Redesigning a minibinder against an actinomycete DUF6086 family protein

The target is a DUF6086 family protein from Actinomycetes.

Target sequence: MSQYYEMDGETLWNPATGVSRLFLRQVADFEAELGLPSGIGPMTGDESELDAVAFGAFVKALSAWYQGLHHPVLRALSEGFVVAVLALADRAGTAWGEDVSDPQLRERVPELLRSMAR

Starting binder: QSVQEQLREAGRAYLRQEEEIIADFERAKGAIQANPSADSAELEKEAIRQFRMADRKNMYEYRKRVEAILAAQ

Computed backbone of the complex, before any changes:
Amino acid sequence: MSQYYEMDGETLWNPATGVSRLFLRQVADFEAELGLPSGIGPMTGDESELDAVAFGAFVKALSAWYQGLHHPVLRALSEGFVVAVLALADRAGTAWGEDVSDPQLRERVPELLRSMAR
Amino acid sequence: QSVQEQLREAGRAYLRQEEEIIADFERAKGAIQANPSADSAELEKEAIRQFRMADRKNMYEYRKRVEAILAAQ
């Protein structure tokens, strides 16, 4: 079974439900950490609608937060989620590259995109 | 109060209201499932429509609050 992440009528990502539920739990955790809505909507009818404006602000805030981390374990725990959000941003046409200088993030985003079902 | 603190408060208010909207939706679904009928599918579609309207309104109000905070600068 799978769920859909959509923006403006376009499917951005169609993960298996287990992947989607884990991702959304992480979304809620990072929203709380940053004090910002992500723009990634809740699942109704196996669909999540993304709000382009809120998602763009979330991408910027998350990128800045991650690149400002000093603690290597916290970076390791956060990296996978940040890469997934940036991959979703790339699919959505949300600008992210000017805000991200971290070479690991820039390498991993295209790598993950090859595995993200559409 | 600083702009950054105002923006965080706006975000937290949005997140609290979103929790309430989700809880209302789950309650509505639970009531439909507890009383199955020939109308259950249509009642669930209406519950989804009401949820999506409330969810969009919550995001709209958040955006307006952020715009007002930034405009006051």
């Amino acid at each position: 079974m799978s769920q859909y992440y959509e923006m403006d009528g376009e499917t951005l990502w169609n993960p298996a439900t287990g992947v989607s539920r884990l991702f959304l739990r992480q979304v809620a955790d990072f929203e709380a950490e940053l004090g910002l809505p992500s723009g990634i909507g809740p699942m109704t009818g196996d669909e999540s609608e993304l709000d382009a404006v809120a998602f763009g602000a979330f991408v910027k805030a998350l990128s800045a937060w991650y690149q400002g981390l000093h603690h290597p374990v916290l970076r390791a725990l956060s990296e996978g989620f940040v890469v997934a959000v940036l991959a979703l941003a790339d699919r959505a046409g949300t600008a992210w590259g000017e805000d991200v200088s971290d070479p690991q993030l820039r390498e991993r985003v295209p790598e993950l995109l090859r595995s993200m079902a559409r | 109060q600083s702009v950054q603190e105002q923006l965080r408060e706006a975000g937290r208010a949005y997140l609290r209201q979103e929790e309430e909207i989700i809880a209302d939706f789950e309650r509505a679904k639970g009531a439909i499932q507890a009383n199955p009928s020939a109308d259950s599918a249509e009642l669930e579609k209406e519950a989804i429509r009401q949820f999506r309207m409330a969810d969009r309104k919550n995001m709209y109000e958040y955006r307006k609050r952020v715009e007002a905070i930034l405009a006051a600068q």

All structures and effects on binding described here are computed, not measured.

Where Y14F, Q17R and E18R are made, the binder's predicted affinity climbs. Phe14 rests on the target's Pro37 as tyrosine did, and position 17 makes no lasting contact either way. Glu18 only grazed the target's Pro42, whereas Arg18 forms a salt bridge with its Glu31. Reversing the charge near that acid plausibly helps, though it is not tested alone. This variant becomes the template, the design on which further substitutions are made.

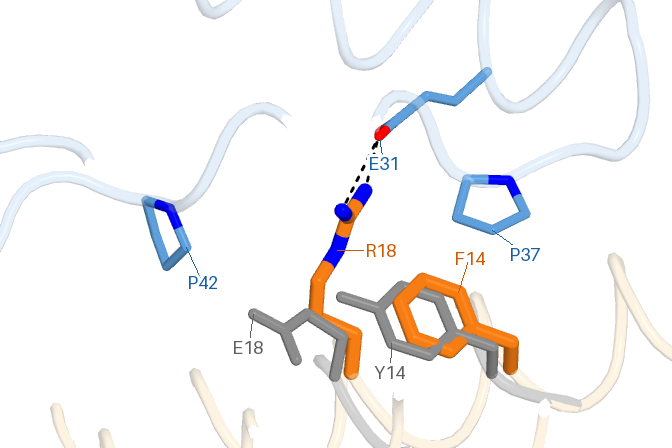
E18R and Y14F near the target's Glu31, Pro37 and Pro42, with old side chains gray, new ones orange and target residues blue. The close-ups each come from a single predicted structure, whose polar contacts are dashed; the text counts only contacts that most of the models share.

Incorporating I48S, R52N and M59L is expected to reduce affinity sharply. In the template's second helix, Ile48 packs against the target's Thr44, Arg52 hydrogen-bonds to it, and Met59 lies against its Pro37 and Ala54. The variant cannot be placed reliably, so new contacts are unknown, but the shorter side chains may fall short of these partners.

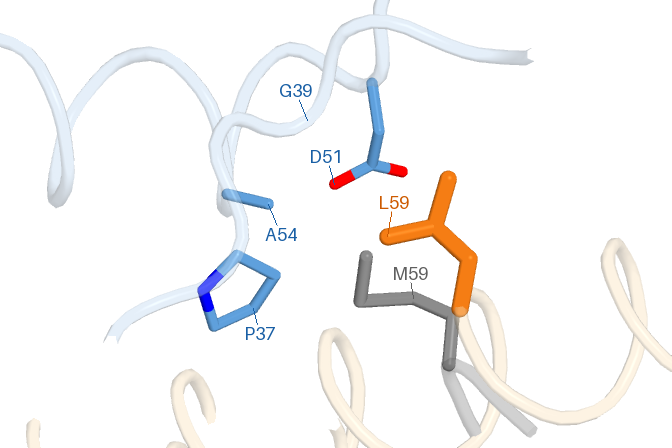
M59L with the target's Pro37, Gly39, Asp51 and Ala54.

The combined L15I, R18K and R52M change hurts predicted binding badly. Ile15 touches the target's Gly35 instead of Glu31, and Lys18 fails to keep the salt bridge despite its charge. Met52 packs against the target's Pro42 and Thr44 but cannot replace arginine's hydrogen bonds. New packing by the binder's Asp55 and Met59 apparently does not compensate.

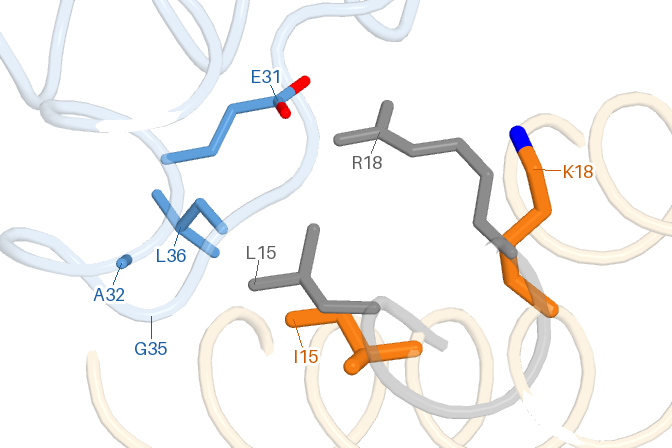
L15I and R18K with the target's Glu31, Ala32, Gly35 and Leu36.

G11T with R18K, compared with the template, is predicted to reduce affinity greatly. No dependable pose emerges. Lysine again replaces the arginine that pairs with the target's Glu31, while threonine, branched and poorly suited to helices, replaces a glycine that skims its Gly35. Either could be responsible.

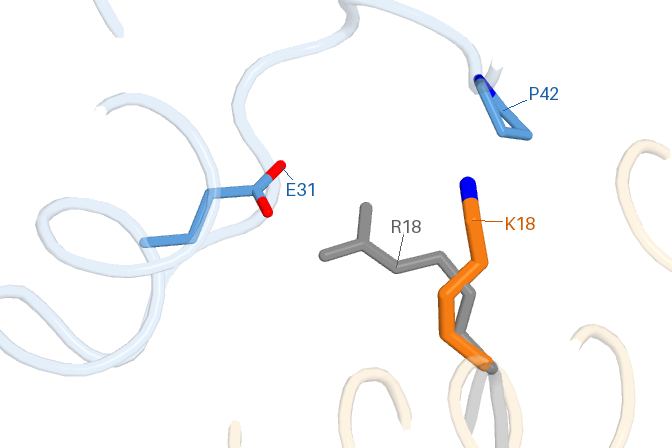
R18K near the target's Glu31 and Pro42, with the variant superimposed on the template's pose.

When R12E, F14Y and Y62W are modeled, the complex is essentially unaffected. Position 12 still only brushes the target's Gly35. Tyr14 and Trp62 both keep the packing on its Pro37, and the larger indole also reaches its Ala54, suggesting that this patch accepts different aromatic rings. The binder's Arg8 gains hydrogen bonds to the target's backbone at Ala32 and Glu33, without net benefit, and the template stays.

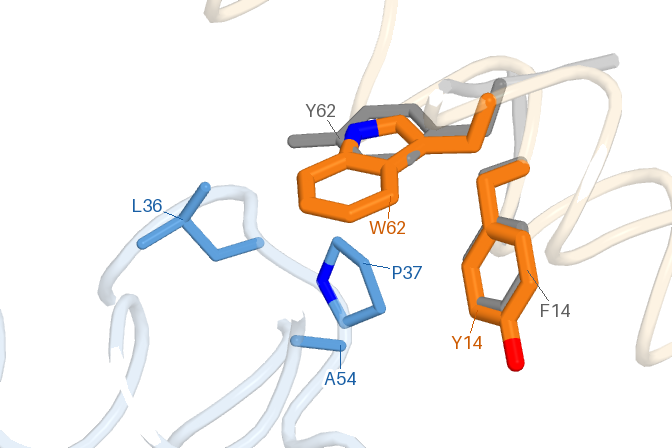
Y62W and F14Y with the target's Leu36, Pro37 and Ala54.

Where R18H, I48N and R52Q are made, computed affinity falls steeply. His18 loses the salt bridge to the target's Glu31, Asn48 leaves its Thr44, and Gln52 touches that threonine without hydrogen-bonding. The binder's Leu15 and Phe51 also lose packing on these two residues, so both sites seem to loosen together.

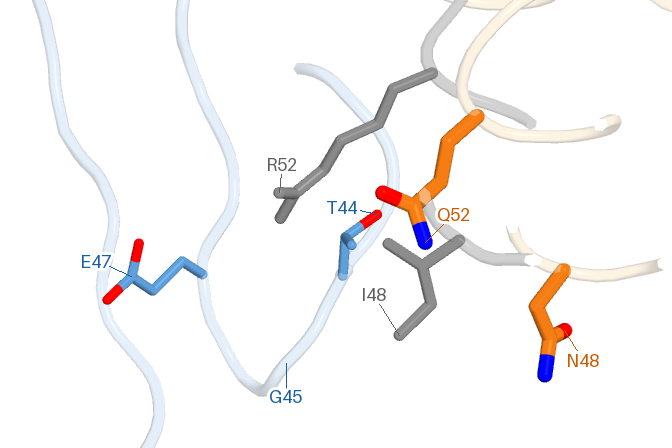
R52Q and I48N with the target's Thr44, Gly45 and Glu47.

Incorporating F14L, F51Y and Y62L is predicted to weaken binding severely, leaving no credible pose. The leucines remove the rings that packed on the target's Pro37, and Tyr51 adds a hydroxyl where phenylalanine met its Pro42 and Thr44. Proline stacks well against aromatic faces, so the lost rings are a reasonable suspect, though not a proven one.

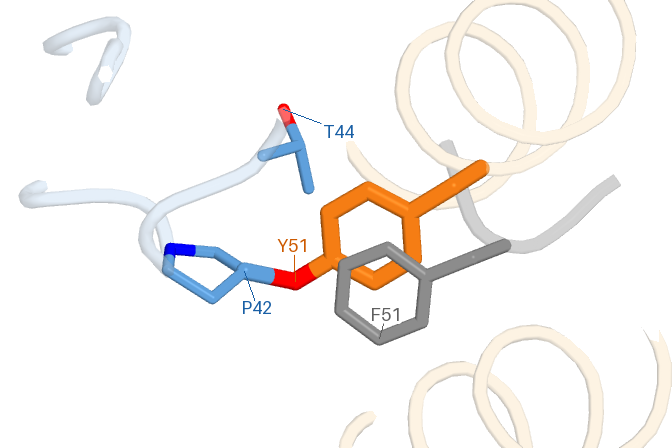
F51Y with the target's Pro42 and Thr44.

The R8K, R52I and R63Y change is about neutral for predicted binding. Lys8 remains peripheral, and Ile52 gives up the hydrogen bonds to the target's Thr44. Tyr63 trades a salt bridge with the target's Asp51 for hydrogen bonds to that residue and the Ala54 backbone, plus packing on Asp51 and Val53. Gains there may offset the loss at 52. The template is kept.

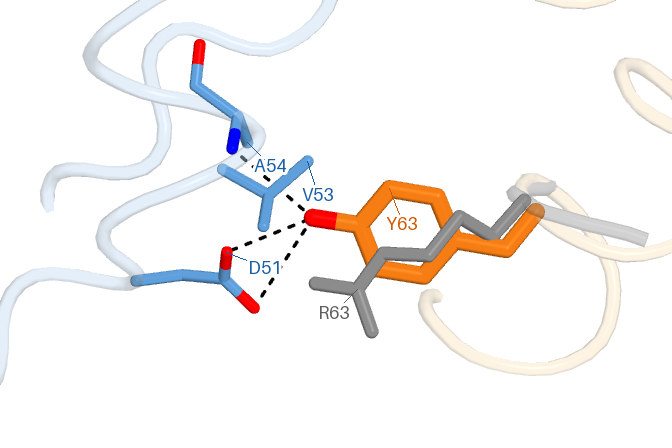
R63Y with the target's Asp51, Val53 and Ala54.

D55L, M59R and Y62F, set against the template, are predicted to cut affinity heavily. Asp55 hardly met the target's Pro42, but Met59 and Tyr62 both packed on its Pro37. Arginine may sit poorly on that nonpolar patch, and Phe62 lacks tyrosine's hydroxyl. With no trustworthy pose, the effects cannot be separated.

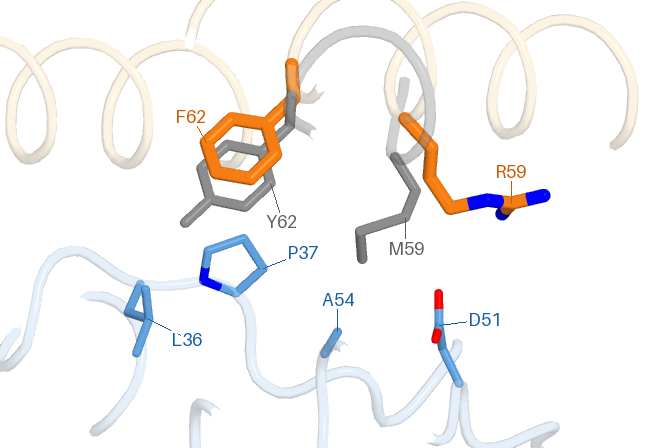
M59R and Y62F with the target's Leu36, Pro37, Asp51 and Ala54.

When G11A, L15F and R52K are modeled, the complex is greatly stabilized. Ala11 brings a methyl group to the target's Pro37 and should steady the binder's first helix. Phe15 extends leucine's contact with the target's Glu31 across Leu36 and Pro37. Lys52 swaps hydrogen bonds to the target's Thr44 for packing there and a salt bridge with Glu47, while the binder's Arg56 now pairs with the target's Glu49. Fuller burial of the Pro37 loop is an attractive explanation, though the credit is shared. This variant becomes the template.

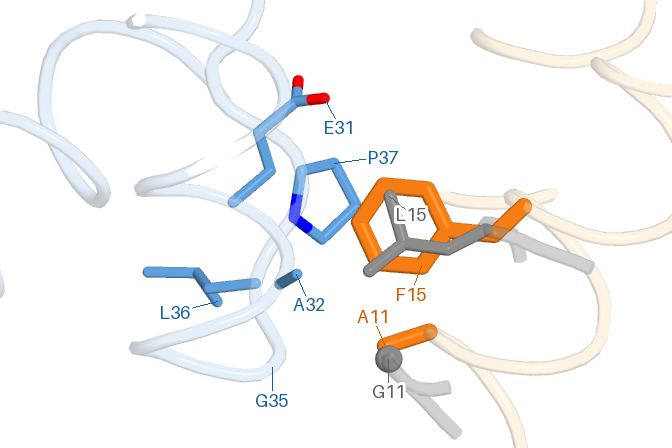
L15F and G11A with the target's Glu31, Ala32, Gly35, Leu36 and Pro37.

Where I21L and A28R are made, predicted affinity rises. Neither position contacts the target steadily, before or after. Elsewhere, the binder's Lys52 exchanges its salt bridge for hydrogen bonds to the target's Thr44 and the backbone of Thr44 and Glu47, and Arg18 loses its bridge to the target's Glu31, lying against Pro42. The contacts do not readily explain the gain, which may be indirect. Both substitutions join the template.

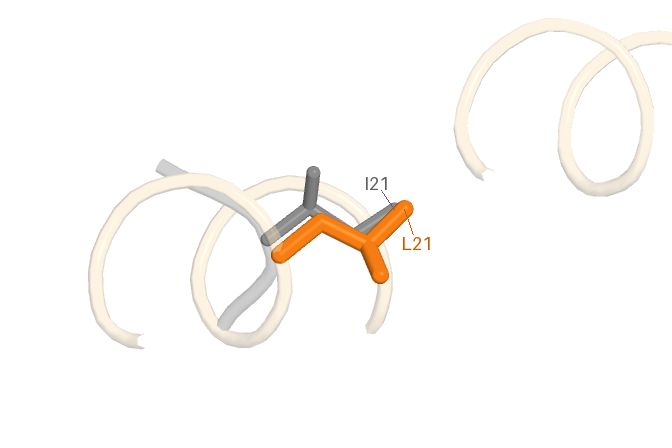
I21L, with no target residue near enough to be drawn.

Incorporating F14L, R18Y and R56S is expected to lower affinity drastically. The old residues engaged the target's Pro37, Pro42 and Glu49, respectively, and none of the replacements holds a steady contact. The binder shifts, and its Phe15, Lys52 and Met59 lose contacts too, as if too many supports had gone at once.

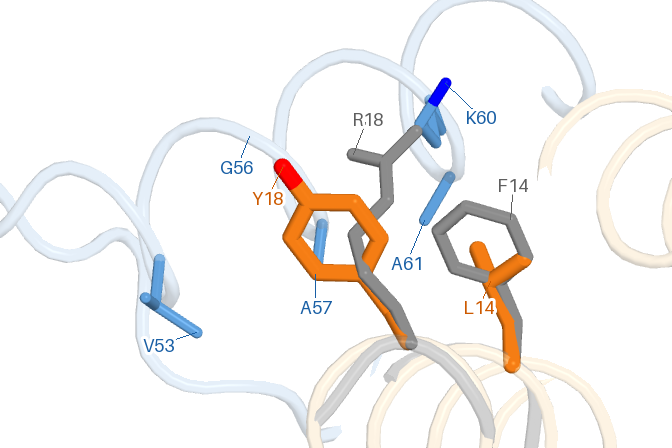
R18Y and F14L with the target's Val53, Gly56, Ala57, Lys60 and Ala61, the template superimposed on the variant's pose.

The F15K, I48L and R63S change does great harm to modeled binding. Lys15 merely brushes the target's Glu31 and Gly35, abandoning the surface that phenylalanine covered. Leu48 still packs on the target's Thr44, and Ser63 keeps a hydrogen bond to its Asp51 in place of the salt bridge. The missing ring looks the likeliest cause, although the loss of charge at 63 may contribute.

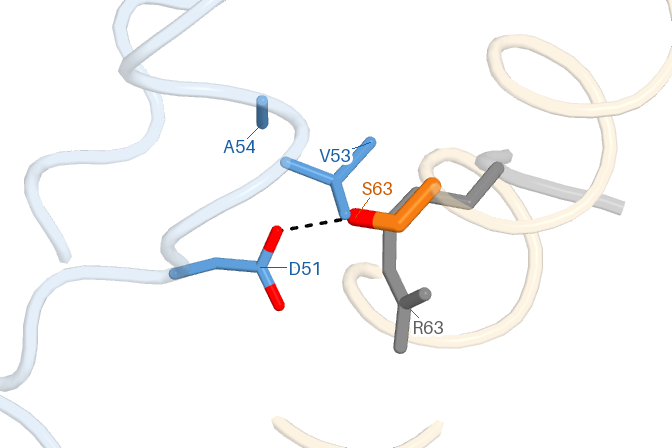
R63S with the target's Asp51, Val53 and Ala54.

A11N, E19D and K52R, relative to the template, are predicted to preserve affinity. Asn11 packs along the target's Gly35 to Pro37 and hydrogen-bonds to the Gly35 backbone, while position 19 stays out of contact. Arg52 retains hydrogen bonds to the target's Thr44 and meets Glu47 through a salt bridge instead of through its backbone. Arg18 also regains the target's Glu31, yet these polar contacts bring no clear advantage, and the template stands.

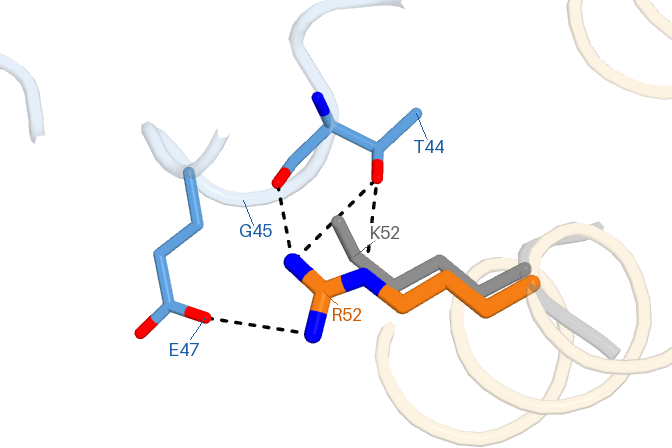
K52R with the target's Thr44, Gly45 and Glu47.

When F51R, K52R and M59N are modeled, the complex is destabilized. Arg51 still lies against the target's Pro42 and Thr44, and Arg52 again engages Thr44 and Glu47. Asn59 keeps methionine's contact with the target's Asp51 but misses Ala54. Since K52R was tolerated in the previous variant, the cost probably comes from making 51 or 59 polar.

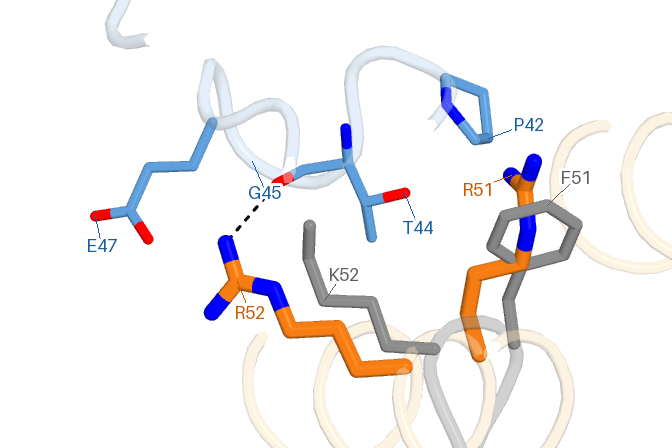
K52R and F51R with the target's Pro42, Thr44, Gly45 and Glu47.

Where R56F and Y62E are made, predicted affinity drops sharply, and the binder finds no convincing pose. Phe56 cannot reproduce arginine's salt bridge with the target's Glu49, and Glu62 replaces the ring on its Pro37 with a negative charge, probably unwelcome on this acidic target.

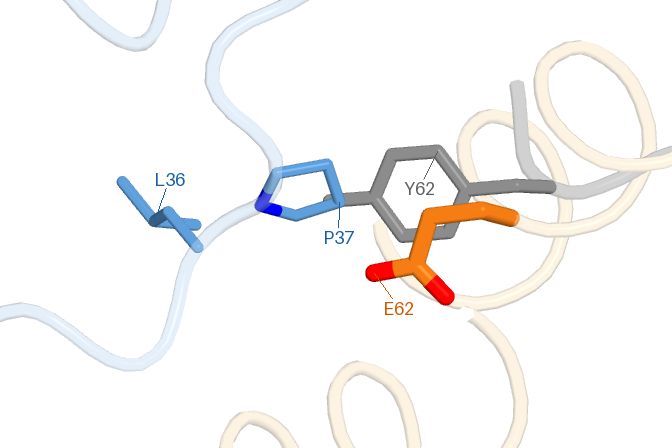
Y62E with the target's Leu36 and Pro37.

The best design overall is the template completed by I21L and A28R, which also carries G11A, Y14F, L15F, Q17R, E18R and R52K. It has a confidently modeled interface and is predicted to bind far better than the starting binder.

Final binder: QSVQEQLREAARAFFRRREELIADFERRKGAIQANPSADSAELEKEAIRQFKMADRKNMYEYRKRVEAILAAQ

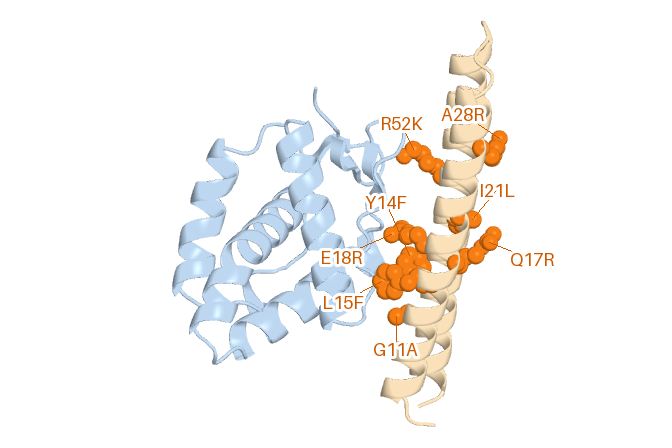
The whole final complex, with the target pale blue, the binder pale orange and side chains that differ from the start as orange spheres.

The predictions favor a binder that covers the target's exposed loops with nonpolar side chains and meets the nearby acids with basic ones, although no substitution was tested alone. Around the target's Pro37 they favor aromatic rings: phenylalanine or tyrosine at binder position 14, phenylalanine at 15, and tyrosine or tryptophan at 62, with alanine or asparagine fitting at 11. The target's Pro42 and Thr44 suit the binder's Phe25, Ile48 and Phe51, and its Asp51 and Ala54 suit Met59.

Among the polar positions, they favor arginine at 18, near the target's Glu31 and Pro42, even though its salt bridge comes and goes. Lysine or arginine at 52 serves the target's Thr44 and Glu47, arginine at 56 its Glu49, and arginine or perhaps tyrosine at 63 its Asp51. Isoleucine at 52 is tolerated in a variant that also has that tyrosine. The changes to avoid, on this evidence, are stripping the rings from 14, 15 or 62, putting small polar residues at 48, and replacing Arg18, Phe51, Arg56 or Met59, even with a close relative.